# A minibinder against a bacterial pyrophosphatase

The target is a bacterial pyrophosphatase.

Target sequence: MEDWKELQRQAYQNKVDHGFNVTDVSMEFCLLYGEVGEAYQAWSRQKPDLGEELADVAIYLLGLAEILDVDLGQEVRRKMDINRRRRYGVVDGVWQRLEDGSPGEHT

Starting binder: GETIKERLIRRIRELLKELKELGERKEGKDADLAKFGVELFKDAFKIAVKSGSENALIVVIKLLEKFIKDIE

The predicted pose of the binder on its target:
Amino acid sequence: MEDWKELQRQAYQNKVDHGFNVTDVSMEFCLLYGEVGEAYQAWSRQKPDLGEELADVAIYLLGLAEILDVDLGQEVRRKMDINRRRRYGVVDGVWQRLEDGSPGEHT
Amino acid sequence: GETIKERLIRRIRELLKELKELGERKEGKDADLAKFGVELFKDAFKIAVKSGSENALIVVIKLLEKFIKDIE
């Protein structure tokens, strides 16, 4: 099992090793927007390197998480658990998120 | 006179205008891509401006220039 914490440390270390920015957080967000643009362009033009472009988006996000001292893997697991427990149903003919959490239910 | 930061901001506005015009000229996926880019880089521009970081502004310029070139 790949450790997300290790991946974000590696993404950060690569920036340090190449002398890339690790202090200007706003610059890193702008760079992340750039990688999203590249990924969308790869998909839109059916380029064979879409997987590499998506990986670049993830790598920049992982590096940003390390810069901001966020354990991204932990946050993702927590949010996926929350999302998994949400319920949806038809109320008056309309799909909607129900506010009911299972009482006492834990997984 | 005009500061370095003001020059960088003016350049980004010019590039966003170029990308918008490109979206009006292009068809299909290229038009959709240009329109997507306009909205994406408007948000990056806002971040760079609010940050006060000239390096963030320079990054937005380089990203826009590449994005436009790749569509043309």

All structures and outcomes described here were computed, and none was measured.

## Around the target's Cys30 and Tyr33

Round 1 made A48E/A56S in the starting binder, the initial reference. The binder's Ala48 grazed the target's Cys30, and its Ala56 rested against the target's Ser26. With these replacements, the binder was predicted to grip worse, and they were dropped. No reliable binding pose emerged. Polar groups may be unwelcome on this close-fitting patch.

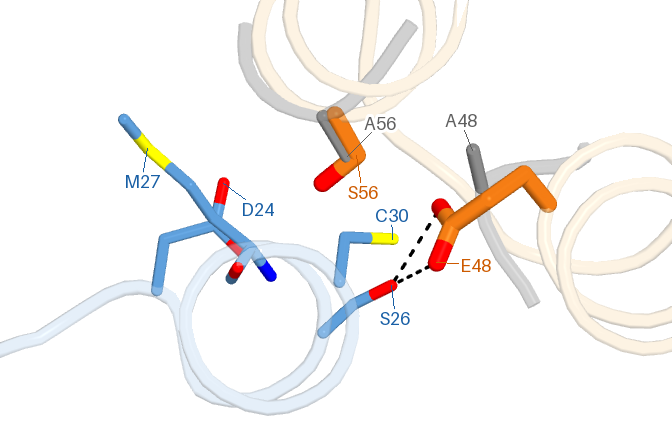
A48E/A56S near the target's Asp24, Ser26, Met27 and Cys30, with old side chains gray, new ones orange and target residues blue. The close-ups each come from a single predicted structure, whose polar contacts are dashed; the text follows the consensus of the predictions, so the two can differ.

Round 2 tried F41W/S51A. The binder's Phe41 had no stable partner, and Ser51 brushed the target's Ser26. The predicted binding call was no change, so the reference stayed. Trp41 reached the target's Gly34, but the binder's Leu63 traded that glycine for the target's Leu31, so the shifts may have cancelled.

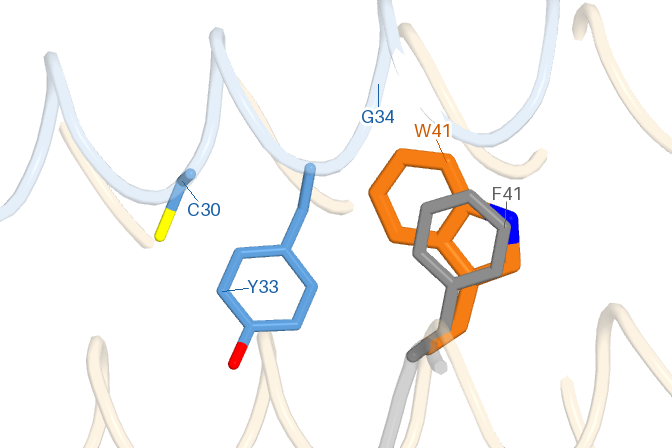
F41W beside the target's Cys30, Tyr33 and Gly34.

Round 3, L40I/A44L, changed two binder residues lying against the target's Tyr33. Once the pair was introduced, the binder became weaker in prediction, and it was discarded. The complex could not be modelled dependably. Branching at 40 or extra bulk at 44 may have spoiled the fit around the ring.

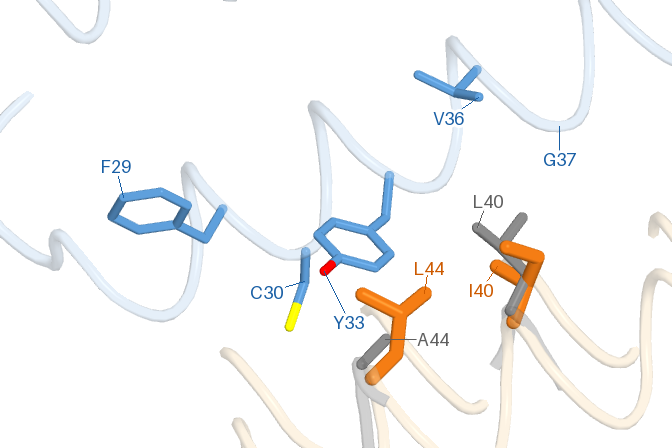
L40I/A44L with the target's Phe29, Cys30, Tyr33, Val36 and Gly37.

Round 4 tested L40F/D70V. The binder's Leu40 touched the target's Tyr33, and Asp70 had a backbone hydrogen bond with the target's Arg45. The pair seemed to diminish predicted affinity and was rejected. With the pose uncertain, crowding at 40 and lost polarity at 70 both remained possible causes.

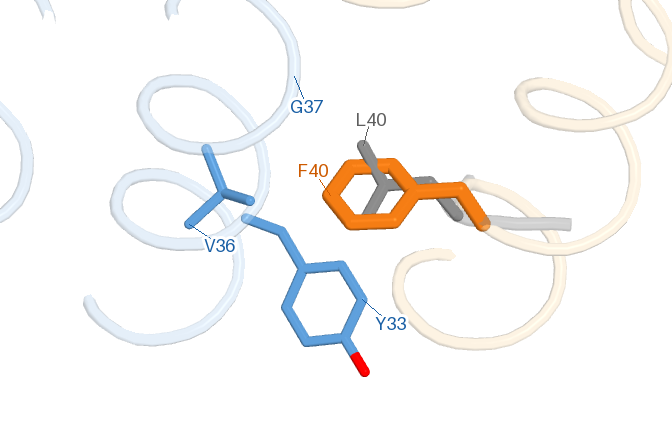
L40F near the target's Tyr33, Val36 and Gly37.

## The rim at the target's Gln41, Ser44 and Arg45

Round 5 introduced K29S/I71Y. The binder's Lys29 and Ile71 skimmed the target's Ser44 and Arg45, respectively. The modelled interface became neither stronger nor weaker, and neither replacement was kept. Tyr71 formed backbone hydrogen bonds with the target's Gln41 and Arg45, but such bonds at an exposed edge compete with water and may add little.

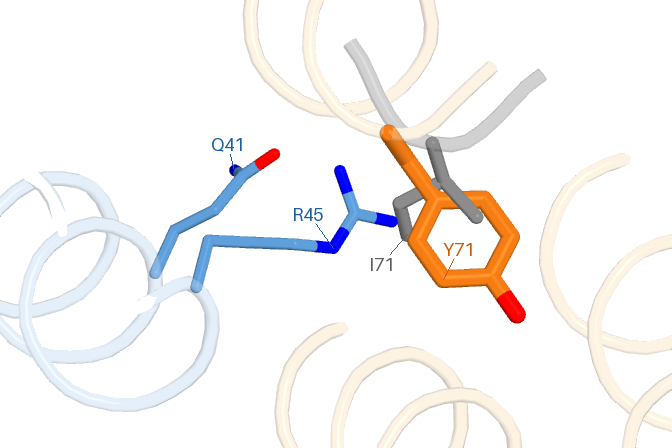
I71Y beside the target's Gln41 and Arg45.

Round 6 made L33Y/F67G. The binder's Leu33 lay against the target's Tyr40 and Gln41, and Phe67 covered the target's Gly37. The pair made predicted binding no different, leaving the reference in place. The binder's new Tyr33 kept the leucine's partners, while Gly67 had none, suggesting that the ring at 67 was dispensable.

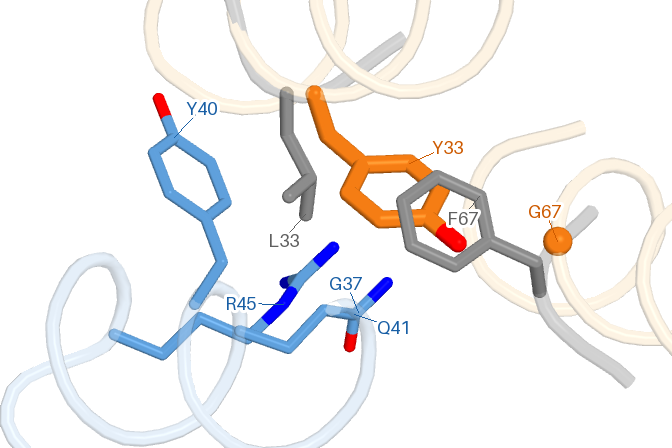
L33Y/F67G with the target's Gly37, Tyr40, Gln41 and Arg45.

Round 7, L33E/F41Y, replaced the same leucine and the unengaged Phe41. This binder was expected to grip better and became the reference. Its Glu33 still touched the target's Tyr40, while adding hydrogen bonds to the target's Gln41 and Ser44 and a salt bridge to Arg45. The binder's Tyr41 made only glancing contacts, and its Lys66 lost a salt bridge to the target's Glu38. A carboxylate suits this polar rim and plausibly drove the gain, although it was not tested alone.

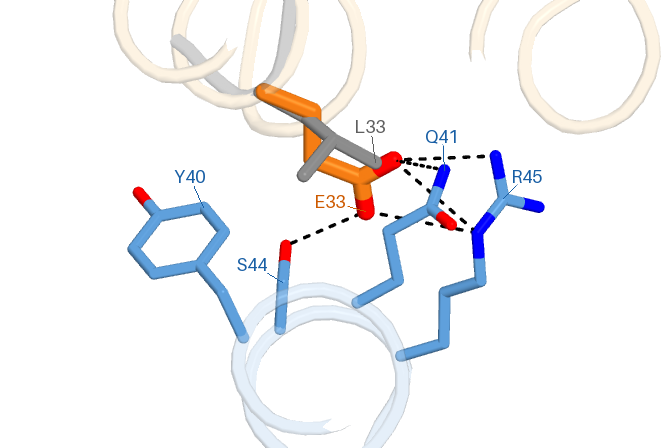
L33E among the target's Tyr40, Gln41, Ser44 and Arg45.

Round 8 tried K29V/D43E. The binder's Lys29 lightly touched the target's Ser44, and Asp43 leaned on the target's Tyr33. The computed binding call was a gain, and both were carried forward. Val29 settled against that serine, and Glu43 stayed on the tyrosine. Since serine at 29 had brought no gain in its own pairing, nonpolar contact or the longer acid at 43 seems likelier to have helped than charge removal alone.

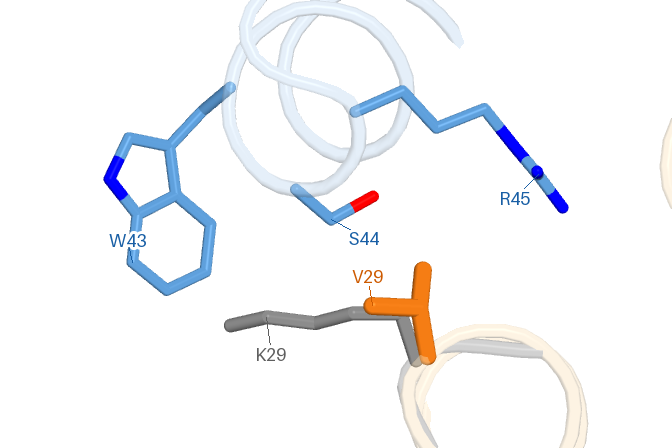
K29V near the target's Trp43, Ser44 and Arg45.

## Along the target helix from Ser26 to Gly37

Round 9 tested A44L/I71V. The binder's Ala44 sat against the target's Tyr33, and Ile71 brushed the target's Gln41 and Arg45. Once these were introduced, the predicted binding became far weaker, and the reference stood. No trustworthy pose was found. Leu44 had now appeared in two losing pairs, suggesting that this position has little spare room.

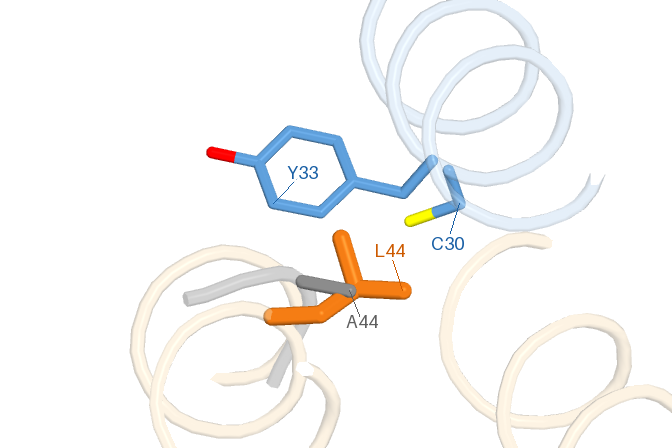
A44L beside the target's Cys30 and Tyr33.

Round 10 made T3S/S51G. The binder's Thr3 had no lasting target contact, and Ser51 grazed the target's Ser26. The pair seemed to enhance predicted affinity and entered the reference. Neither new residue added a contact, but the binder's Tyr41 now met the target's Gly34, and Ala56 met the target's Ser26. Glycine may have let the helices settle closer, though the contacts do not establish a cause.

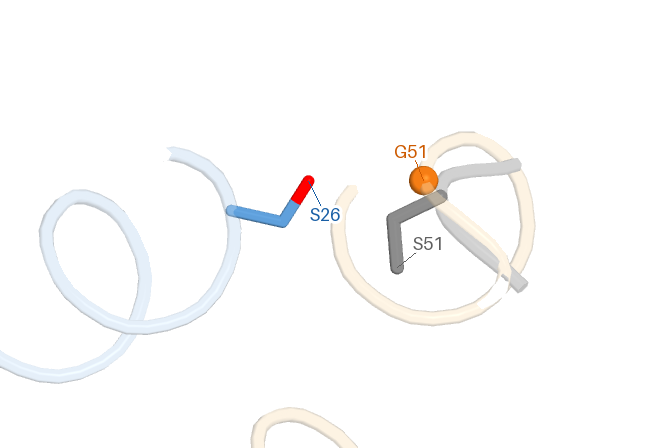
S51G next to the target's Ser26.

Round 11 introduced G37K/F67S. The binder's Gly37 lacked a regular partner, while Phe67 lay over the target's Gly37 and Gln41. Under these replacements, the modelled interface became much stronger, giving a new reference. Lys37 now covered the target's Gly37, and Ser67 stayed clear of the target. The binder's Ala44 also reached the target's Cys30, and Asp70 hydrogen-bonded to the target's Gln41, although Glu33 let go of the target's Ser44. Lysine's long aliphatic stem may have filled space vacated by the ring, and it also favors a helix more than glycine does.

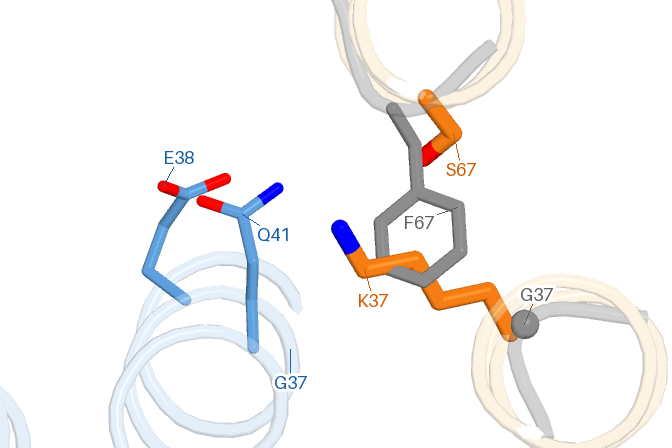
G37K/F67S with the target's Gly37, Glu38 and Gln41.

Round 12 tried F36Y/Y41S. The binder's Phe36 touched the target's Tyr40, and Tyr41 lay across the target's Tyr33 and Gly34. The pair made predicted binding far weaker and was set aside. Tyr36 kept its partner, but Ser41 lost contact, and the binder's Ala44 and Val60 came away from the target's Cys30. Removing the ring at 41 probably loosened the surrounding fit.

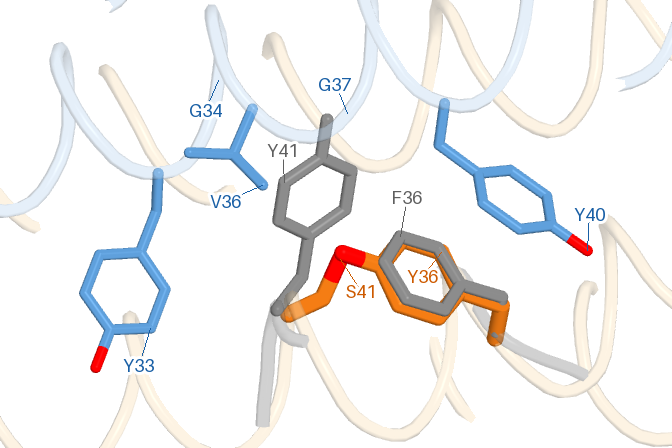
F36Y/Y41S facing the target's Tyr33, Gly34, Val36, Gly37 and Tyr40.

Round 13, F36A/Y41T, replaced the same two aromatic residues. This binder was predicted to grip far worse, so the reference held. Ala36 still reached the target's Tyr40, whereas Thr41 made no consistent contact. The shared loss of the ring at 41 is the simplest explanation for both rounds, though position 36 changed each time.

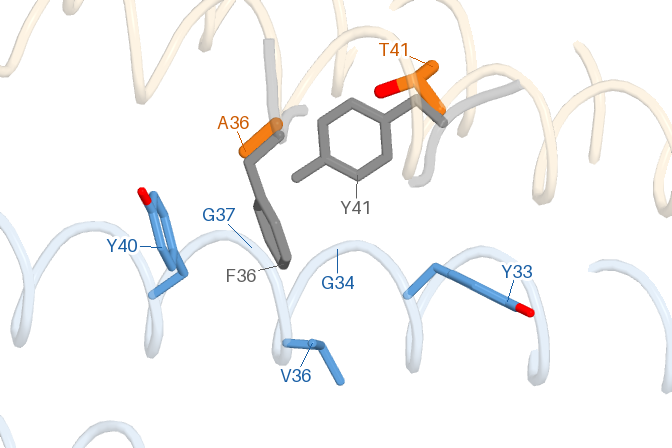
F36A/Y41T facing the target's Tyr33, Gly34, Val36, Gly37 and Tyr40.

## The flanks at the target's Asp24 and Arg45

Round 14 tested G51T/A56R. The binder's Gly51 skimmed the target's Ser26, and Ala56 nestled against the target's Ser26 and Met27. The predicted call was a large loss, and the pair was dropped. Arg56 formed a salt bridge with the target's Asp24, but the binder's Ser53 lost its hydrogen bond there, and Ile47 and Val60 each lost a contact. Added bulk likely cost more than the charge pair returned.

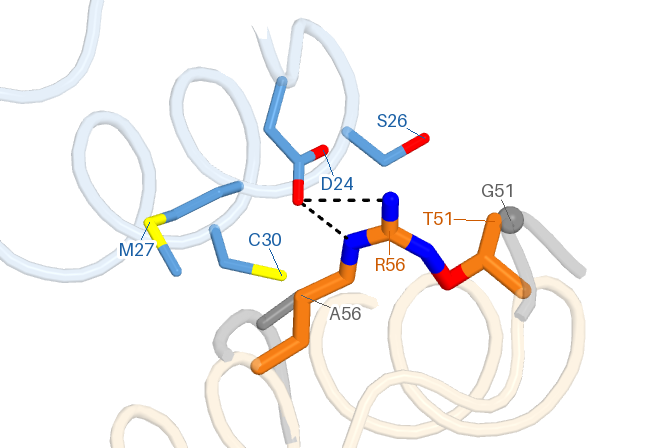
G51T/A56R near the target's Asp24, Ser26, Met27 and Cys30.

Round 15 made V60P/D70Q. The binder's Val60 touched the target's Cys30, while Asp70 hydrogen-bonded to the target's Gln41 near the like-charged Glu38. Once altered, the binder became much weaker in the model and was not retained. Gln70 kept the bond without the repulsion, but Pro60 lost the cysteine contact. Proline, which disrupts helices, was the likelier cause.

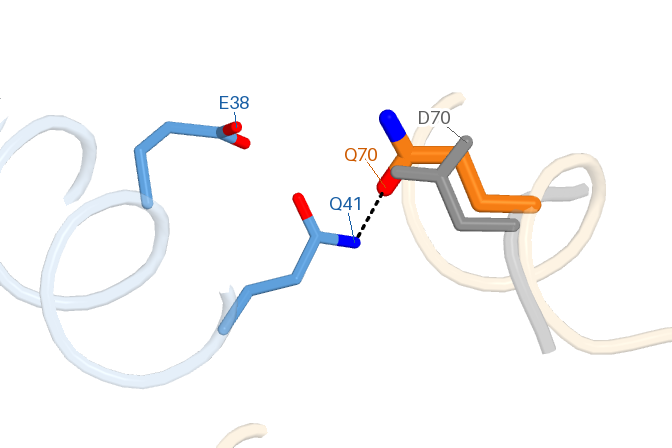
D70Q beside the target's Glu38 and Gln41.

Round 16 tried D30Q/L40Y. The binder's Asp30 formed a salt bridge with the target's Arg45, and Leu40 touched the target's Tyr33 and Val36. The pair seemed to diminish predicted affinity sharply and was rejected. Gln30 lost the bridge. The binder's Tyr40 kept its neighbors and hydrogen-bonded to the backbone of the target's Tyr33, but the binder's Lys37 left the target's Gly37. Lost charge pairing, crowding, or both could be responsible.

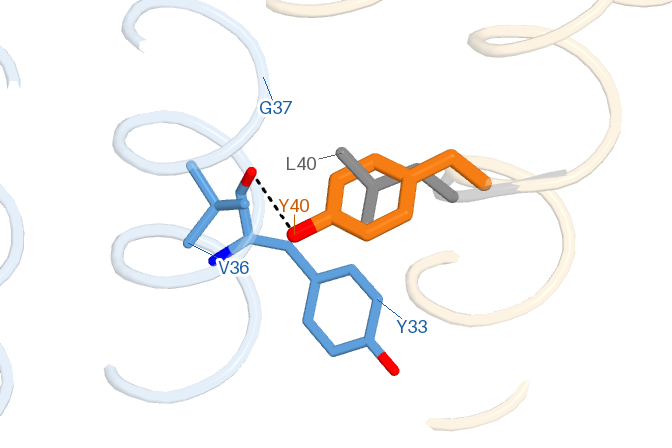
L40Y with the target's Tyr33, Val36 and Gly37.

## The whole interface

The best design came from round 11 and carried T3S/K29V/L33E/G37K/F41Y/D43E/S51G/F67S. It was predicted to bind far better than the start, with a confidently modelled interface.

Final binder: GESIKERLIRRIRELLKELKELGERKEGVDADEAKFKVELYKEAFKIAVKGGSENALIVVIKLLEKSIKDIE

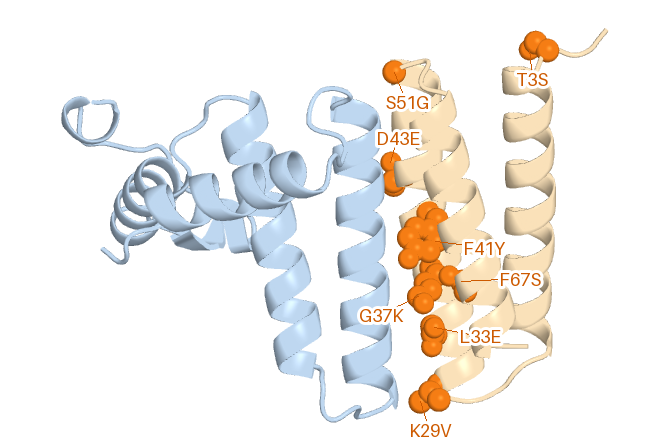
The final complex, with the target pale blue, the binder pale orange and side chains that differ from the start as orange spheres.

The predictions favor a close, largely nonpolar center. The binder's Leu40, Ala44 and Ile47 gather around the target's Tyr33, while its Ala56, Val59, Val60 and Leu63 cover the target from Ser26 to Gly34. Because the target's Gly34 and Gly37 lack side chains, they leave room for an aromatic ring at binder position 41 and a long side chain at 37, paired here with a small residue at 67.

At the edges, the models favor polar partners: acids at binder positions 30 and 33 for the target's Arg45, Ser53 for the target's Asp24, Lys66 for its Glu38, and a hydrogen-bonding residue at 70 for its Gln41.

Every replacement was tested in a pair, so individual assignments remain inferences. The predictions argue against bulk at binder positions 44, 51 and 56, exchanging Leu40 for isoleucine or an aromatic residue, shrinking Tyr41, neutralizing Asp30, and placing proline at 60.